Interviewer: The target is a bacterial DUF4242 domain-containing protein: MKKHFICTHTYMSDEIKDKFFEDTKNLTDKELFDGMKTEKAELLQHWMGTEDFFYCHWYAEDEDAIFSALEQMGMNDVMVTLPTETQRYVSYDTLTGQPMVNPADLTK

The starting binder is an antibody Fv: VH: QVQLQESGPGLVKPSQTLSLTCSFSGFSLATDLYLAGWIRQPSGKGLEWLAHIPLGDYKQYNPSLKSRLTISKDTSKNQVSLKITSVTAADTAVYFCARQKIPKPALDSWGQGTLVTVSS VL: DIQMTQSTSSLSASVGDRVTITCRASQSITGKLNWYQQKPGKAVKLLIYWASTLQSGVPSRFSGSGSGTDYTLTISSLQQEDFATYFCQQVWSAPPTFGQGTKLEIK

Folding the sequences together gives this model.
Amino acid sequence: MKKHFICTHTYMSDEIKDKFFEDTKNLTDKELFDGMKTEKAELLQHWMGTEDFFYCHWYAEDEDAIFSALEQMGMNDVMVTLPTETQRYVSYDTLTGQPMVNPADLTK
Amino acid sequence: QVQLQESGPGLVKPSQTLSLTCSFSGFSLATDLYLAGWIRQPSGKGLEWLAHIPLGDYKQYNPSLKSRLTISKDTSKNQVSLKITSVTAADTAVYFCARQKIPKPALDSWGQGTLVTVSS
Amino acid sequence: DIQMTQSTSSLSASVGDRVTITCRASQSITGKLNWYQQKPGKAVKLLIYWASTLQSGVPSRFSGSGSGTDYTLTISSLQQEDFATYFCQQVWSAPPTFGQGTKLEIK
């Protein structure tokens, strides 16, 4: 069963970051998102500012599935990844009008 | 001017260890964003992916052969090596090294291949 | 493992012909398919990746299409240098697996 993770991704160095951006300047968002998808993991959302780190929302069986999907594309050479599992997602677009549930109650 | 060149023993006896080396030129395993891998082709048959190695530590192996395979790299020599233990006649094949440019999951450059025969 | 089947092992054609080579996966691979060209004594050459994206430096007469389980490589006007063996490869699920190849021969 897949779970939700927020991953912090930090580029290994400014040199690697610059080389990766130049190497991928013509790749589309669809190509990158589709490329990250495997049977056990998929990338759903991405948020990047101007710093040397960024955040991604992964839907995956476990942390190993995230690292395997990244490795299939060689991304573990580009960045260090810290997955954090989450159980509660609330978006303005999906409000229910119900009280928010404690994440501890969602796991049991 | 990217070139990949396989080097191997040609002939290996059953039960011994097969060792292969791939030498790269025109790019750097230490600084360029590529993965290196090994593929083999038995005579008259299809291609079989064996392993790949990134710049970092997360090596990948074909699960059906994982117990017999070791992939390694020497970035100072710009080389990648493959070892296959306990070989049999089924390991007779042309062995190719190839590379994958990060993040594309495709082998964009290959060597010409080297034949390895396992025979008594 | 995902099996890749190229049902035609050999295909004869003439220069100028339009040629289509097919590849079928044992399950959906969502477009994660590559095409390669192999000639005797030469390094294998990448033609198409992700089903339809032409690799840099590959002539525009090569194109790829398909989705789900069924994929095709098309050569719109066959040239003398195109006589070779063509392999598909899936990269959806490890291990990445190849088709058995389709040999394109001069008629």

Where do they meet?

Designer: On a mostly helical surface, spanning target Lys19 to Glu39 and Glu71 to Val78, where charged residues accompany hydrophobic Phe20, Leu27 and Met73. All structures and outcomes here are computed, not measured, and may not reflect real binding. Binder residues are marked VH or VL and numbered sequentially along each chain. Each mutant is compared with the reference, the best design so far.

Interviewer: VL p.Lys32Asp replaces a lysine that hydrogen-bonds to the backbone of target Asp34, Gly35 and Lys37. Is this mutant predicted to bind worse?

Designer: Yes, far worse, with no reliable pose. Backbone carbonyls probably welcome lysine's positive tip, whereas aspartate cannot donate those bonds and may repel target Asp34.

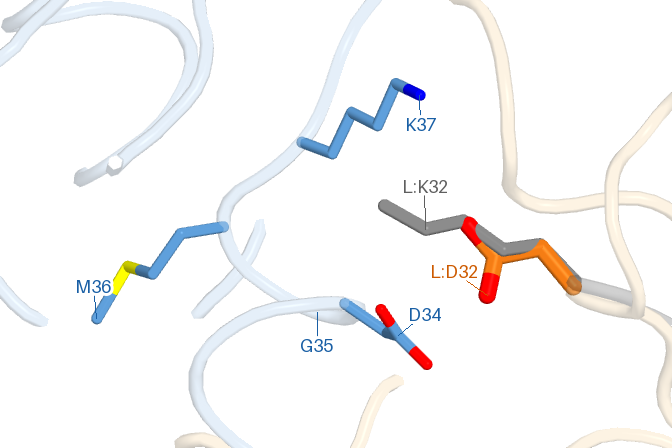
VL p.Lys32Asp laid onto the reference pose, with the old side chain gray, the new one orange and target Asp34 to Lys37 blue. Only one of the repeated predictions is pictured each time, with dashes for its possible hydrogen bonds; the text counts only contacts that most of the models share.

Interviewer: In VL p.Thr53Asn, the original threonine only grazes target Glu31. Is the prediction beneficial, detrimental or neutral?

Designer: Neutral, so threonine stays. Asparagine makes equally marginal contact with Glu31, suggesting that either small polar residue suits this edge.

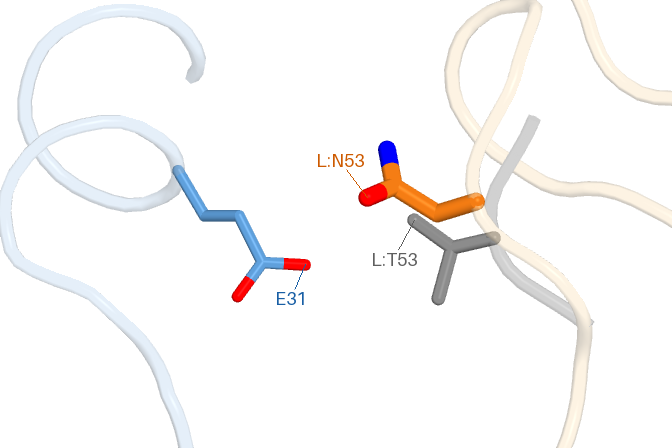
VL p.Thr53Asn beside target Glu31.

Interviewer: VL p.Trp92Tyr changes a ring lying against target Lys37, Thr38 and Glu39. Is it a stronger predicted binder than the reference?

Designer: No, weaker, and its placement is uncertain. Tyrosine is still aromatic, but may cover too little of this target loop.

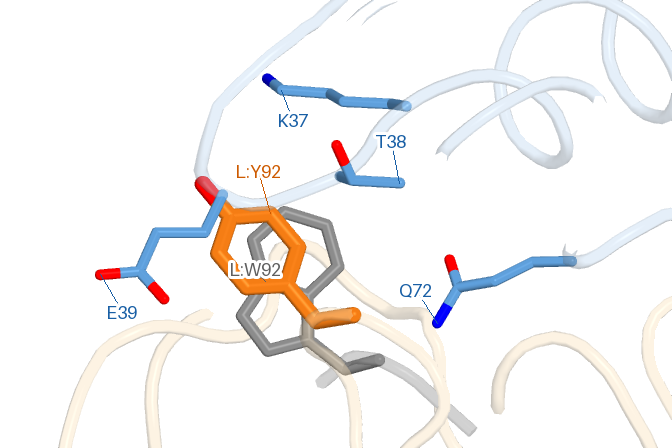
VL p.Trp92Tyr with target Lys37, Thr38, Glu39 and Gln72.

Interviewer: VH p.Lys101Asn comes with VL p.Lys32Phe. The first lysine touches target Asp23, and the second bonds to the backbone around target Gly35. Does predicted binding go up, down or stay flat?

Designer: Far down, with no dependable pose. Losing positive charges near acidic residues could explain it, and phenylalanine's ring donates no hydrogen bonds, but neither change is isolated.

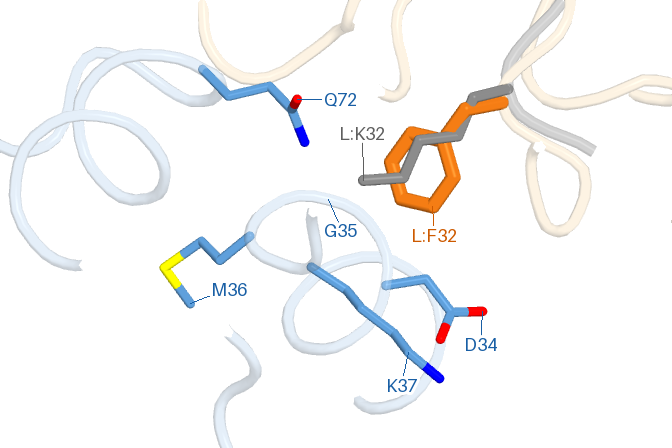
VL p.Lys32Phe with target Asp34 to Lys37 and Gln72.

Interviewer: VH p.Asp32Leu replaces the salt-bridge partner of target Lys19. Would it be expected to outcompete the reference?

Designer: No, it would plausibly lose by a wide margin. No clear binding geometry emerges. Leucine is roughly similar in size but uncharged, so the charge pairing probably matters.

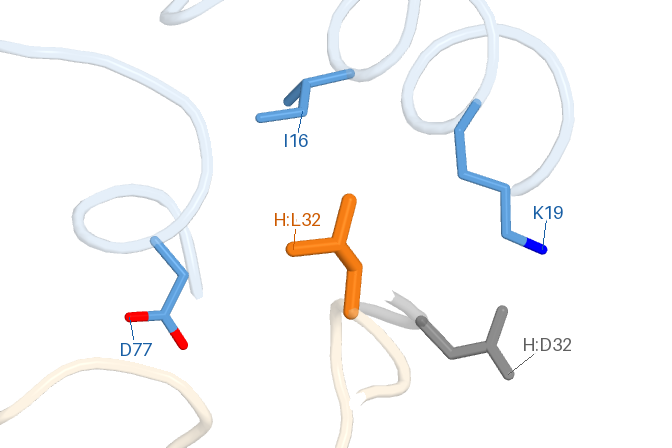
VH p.Asp32Leu with target Ile16, Lys19 and Asp77.

Interviewer: Take VH p.Leu55Gly with VL p.Thr30Asp. The leucine rests on target Asp77 and bonds to it through its backbone, while the threonine has no steady contact. Is binding predicted to worsen?

Designer: No, it improves, and both changes enter the reference. VH Gly55 keeps the backbone bond, VL Asp30 forms a salt bridge with target Lys37, and VH Pro105 meets target Met73. VL Lys32 loses its bonds to target Gly35 and Lys37. Glycine may let the loop settle around Asp77, or the new charge pair may help. This mutant cannot separate the two.

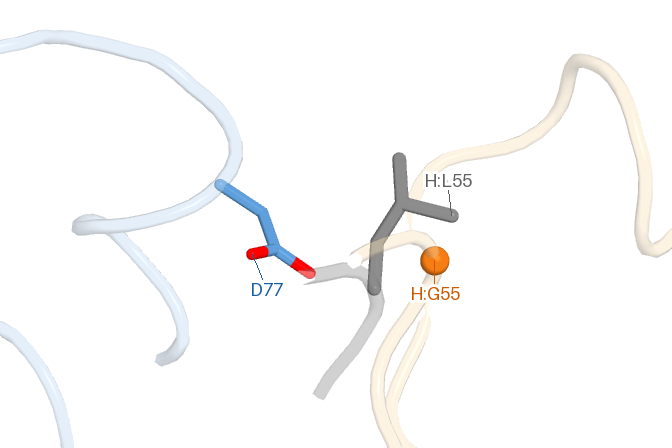
VH p.Leu55Gly beside target Asp77.

Interviewer: VH p.Lys101His and VH p.Ile102Ser alter residues touching target Asp23 and Gly74, respectively. Which label fits the prediction: beneficial, detrimental or neutral?

Designer: Strongly detrimental, without a trustworthy pose. Histidine is mostly uncharged and serine offers little hydrophobic surface, so either could be responsible.

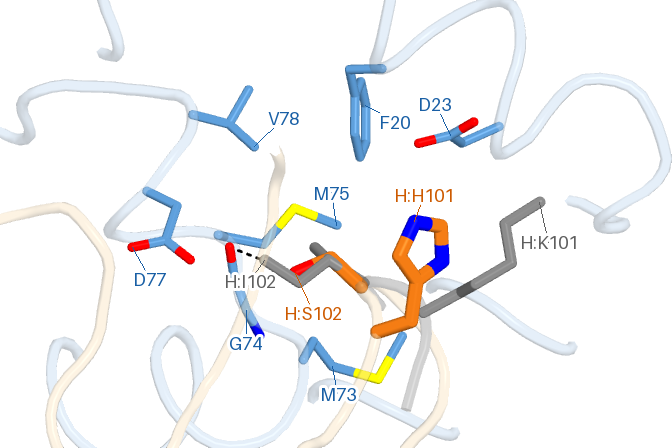
VH p.Lys101His and VH p.Ile102Ser with target residues including Asp23 and Gly74.

Interviewer: Now VH p.Tyr58His with VL p.Trp92Asn. The tyrosine contacts target Glu71. The tryptophan covers target Lys37 to Glu39 and, in this reference, has a backbone hydrogen bond to target Gln72. Is predicted binding stronger?

Designer: No, far weaker, and the contacts cannot be assigned. Both side chains shrink, so lost packing is plausible, though their shares are unknown.

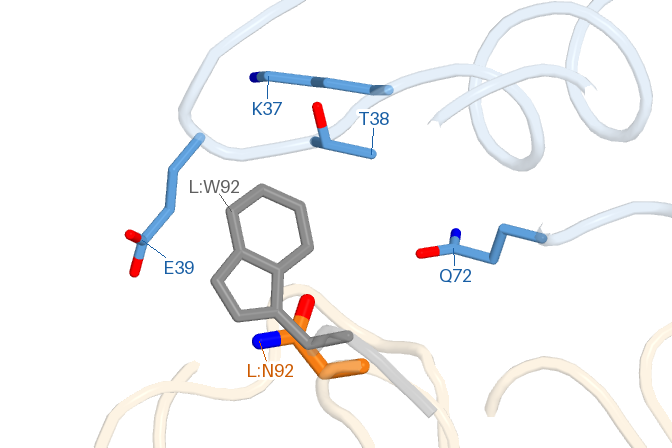
VL p.Trp92Asn with target Lys37 to Glu39 and Gln72.

Interviewer: VH p.Pro103Lys replaces a proline nestled among target Phe20, Thr24, Leu27 and Met73. Is modelled binding up, down or flat?

Designer: Sharply down, with no convincing placement. This largely hydrophobic patch probably resists a long, charged side chain, and CDR-H3 may also need proline's rigidity.

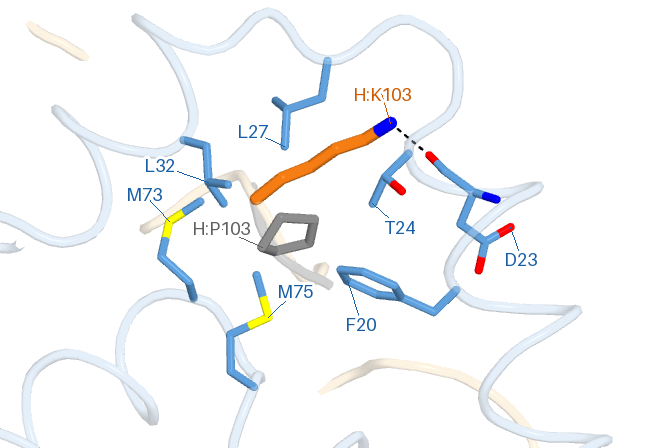
VH p.Pro103Lys with target residues including Phe20, Thr24, Leu27 and Met73.

Interviewer: VH p.Leu33Asp accompanies VH p.Gly56Ile. The leucine lies against target Lys19 and Phe20, and the glycine's backbone bonds to target Asp77. Would this mutant outcompete the reference?

Designer: No, it is predicted to lose heavily, and its pose is unresolved. Aspartate would put charge beside a hydrophobic ring, while isoleucine might distort the loop at Asp77. Either could suffice.

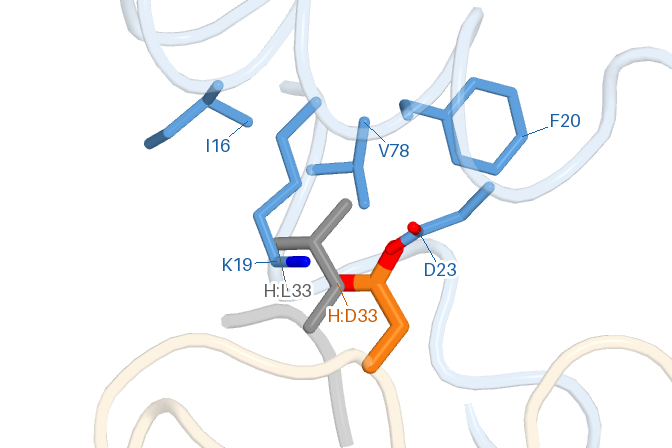
VH p.Leu33Asp with target residues including Lys19 and Phe20.

Interviewer: VL p.Trp92Gln changes just the tryptophan that contacts target Lys37 to Glu39 and Gln72. Should we expect worse binding?

Designer: Yes, far worse, with no reliable arrangement predicted. Glutamine can form hydrogen bonds, but probably cannot replace the broad face of the indole ring.

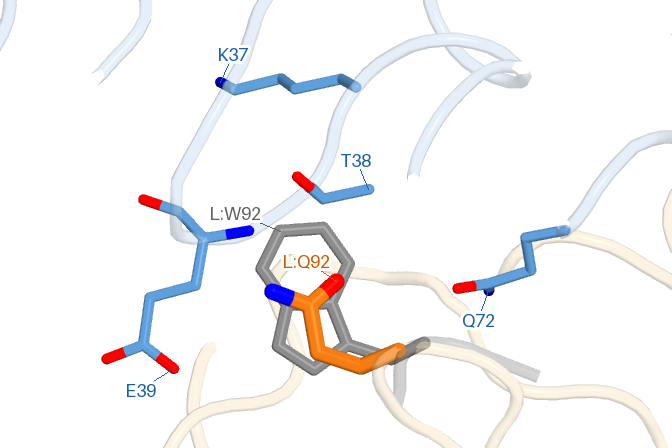
VL p.Trp92Gln with target Lys37 to Glu39 and Gln72.

Interviewer: VH p.Tyr58Arg swaps the ring resting on target Glu71. Is the computed effect beneficial, detrimental or neutral?

Designer: Beneficial, and this becomes the reference. Arginine keeps the packing and adds a salt bridge to Glu71, although VH Gly55 loses its backbone bond to target Asp77. A positive charge seems well matched to this acidic stretch.

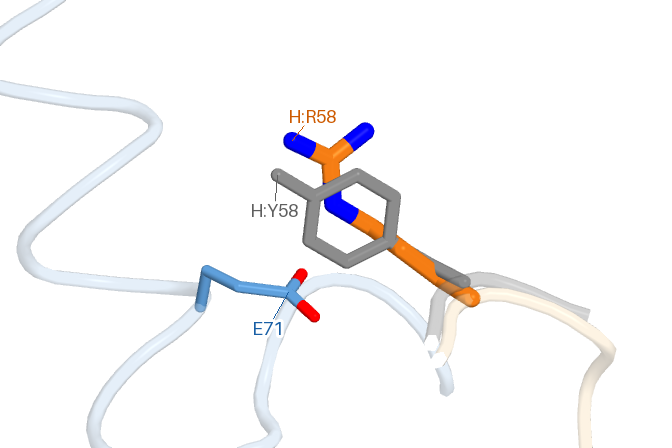
VH p.Tyr58Arg beside target Glu71.

Interviewer: VH p.Pro54Ser replaces a proline that now sits against target Asp77. Is this a stronger predicted binder?

Designer: Yes, far stronger, and the change is carried forward. Serine hydrogen-bonds to Asp77, and the backbone bond from VH Gly55 returns. The hydroxyl gives the carboxylate a donor that proline lacks, and a freer backbone probably helps align its neighbours.

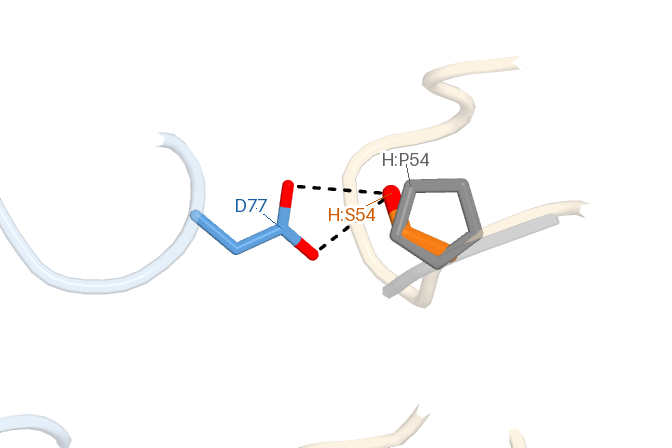
VH p.Pro54Ser beside target Asp77.

Interviewer: Consider VH p.Gly55His with VH p.Ile102Ser. The glycine bonds to target Asp77, and the isoleucine covers target Gly74. Up, down or flat for predicted binding?

Designer: Down. Both contacts survive, and histidine also leans on Asp77. VH Leu33 reaches target Val78, and VH Gln100 bonds to the backbone of target Gln72. However, VH Arg58 loses its salt bridge to target Glu71, and VL Trp92 its bond to Gln72. Those losses may outweigh the gains, but cannot be traced to either change alone.

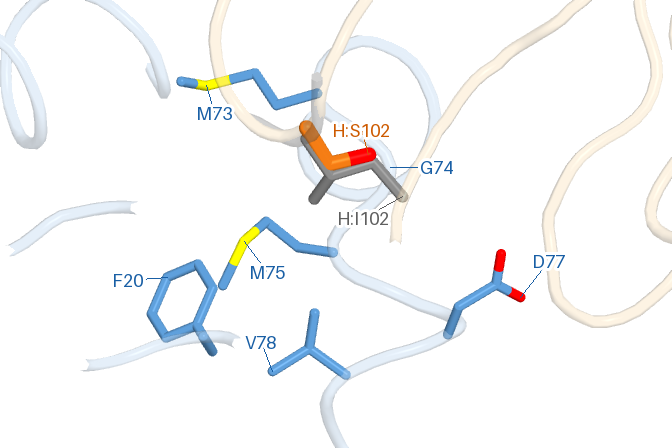
VH p.Ile102Ser with target residues including Met73, Gly74 and Met75.

Interviewer: VH p.Leu33Val changes the leucine against target Lys19 and Phe20. Would it be expected to outcompete the reference?

Designer: No, it would plausibly lose badly, and no firm pose emerges. Valine is hydrophobic too, but shorter and branched nearer the backbone, so reach and shape probably count.

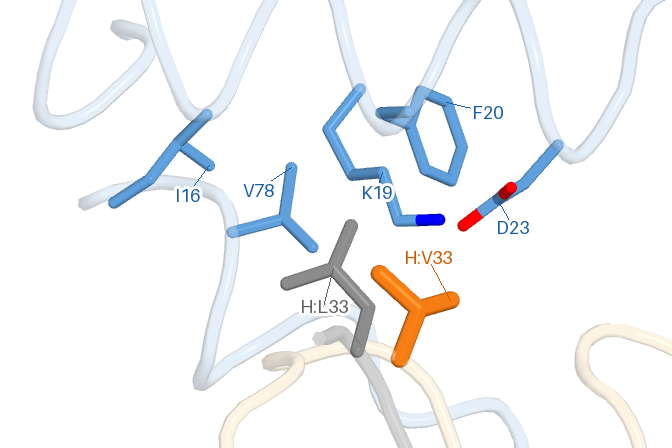
VH p.Leu33Val with target residues including Lys19, Phe20 and Val78.

Interviewer: VL p.Trp92Arg puts arginine where tryptophan meets target Lys37 to Glu39 and Gln72. Is it predicted to bind worse?

Designer: Yes, worse. Arginine keeps the contacts with Thr38, Glu39 and Gln72, but not Lys37, which also loses its salt bridge to VL Asp30. VL Trp50 leaves target Gly35, while VL Lys32 regains its bonds to the target backbone and VL Thr53 bonds to target Glu31. Arginine probably replaces only part of the ring's surface and may repel Lys37.

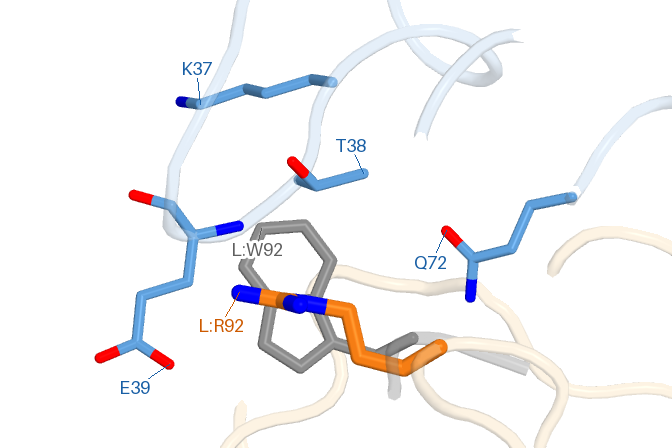
VL p.Trp92Arg with target Lys37 to Glu39 and Gln72.

Interviewer: VL p.Asp30Ser replaces the aspartate paired with target Lys37. Is that predicted to be beneficial, detrimental or neutral?

Designer: Neutral, so aspartate stays. Serine scarcely reaches Lys37, but VL Lys32 recovers its bonds to the backbone of target Gly35 and Lys37, and VH Pro105 contacts target Met73. These may compensate, which suggests the salt bridge is dispensable.

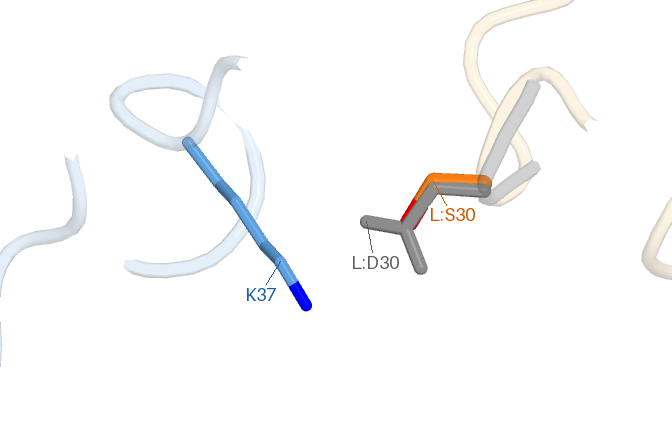
VL p.Asp30Ser beside target Lys37.

Interviewer: Which design ranks highest overall?

Designer: The one carrying VH p.Pro54Ser, VH p.Leu55Gly, VH p.Tyr58Arg and VL p.Thr30Asp: VH: QVQLQESGPGLVKPSQTLSLTCSFSGFSLATDLYLAGWIRQPSGKGLEWLAHISGGDRKQYNPSLKSRLTISKDTSKNQVSLKITSVTAADTAVYFCARQKIPKPALDSWGQGTLVTVSS VL: DIQMTQSTSSLSASVGDRVTITCRASQSIDGKLNWYQQKPGKAVKLLIYWASTLQSGVPSRFSGSGSGTDYTLTISSLQQEDFATYFCQQVWSAPPTFGQGTKLEIK

It is predicted to bind far better than the start, with a confidently modelled interface.

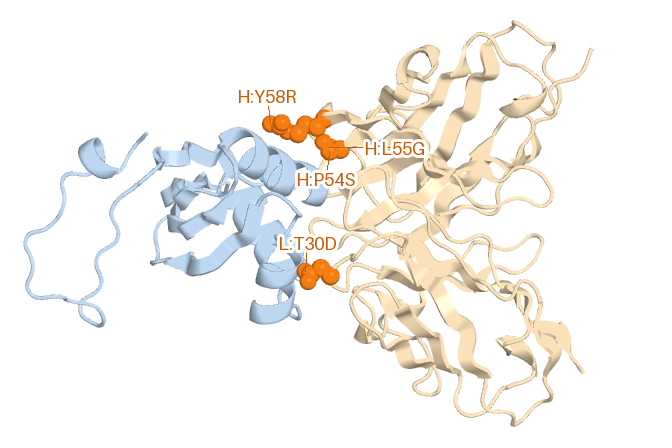
The final complex, with the target pale blue, the binder pale orange and side chains that differ from the start as orange spheres.

Interviewer: What does this target want from a binder?

Designer: The predictions favor hydrogen-bond donors and positive charge at its acidic residues. VH Ser54 and the backbones of VH Gly55 and Gly56 hold target Asp77. In the final model, VH Arg58 forms salt bridges with both target Glu71 and Asp77, and VH Lys101 with target Asp23. They also favor acidic VH Asp32 opposite target Lys19, and VL Lys32 at the backbone of target Asp34.

For packing, they favor compact VH Pro103 in the hydrophobic patch, the reach of VH Leu33 at target Phe20, and broad VL Trp92 over target Lys37 to Glu39. Hydrophobic VH Ile102 at target Gly74 looks worth keeping, though it, like VH Gly56 and Lys101, changes only in paired mutants. VL positions 30 and 53 tolerate the small polar alternatives tried.

The predictions argue against shrinking the packing side chains, putting charge into the hydrophobic patch, or removing the native charge at position 32 of either chain.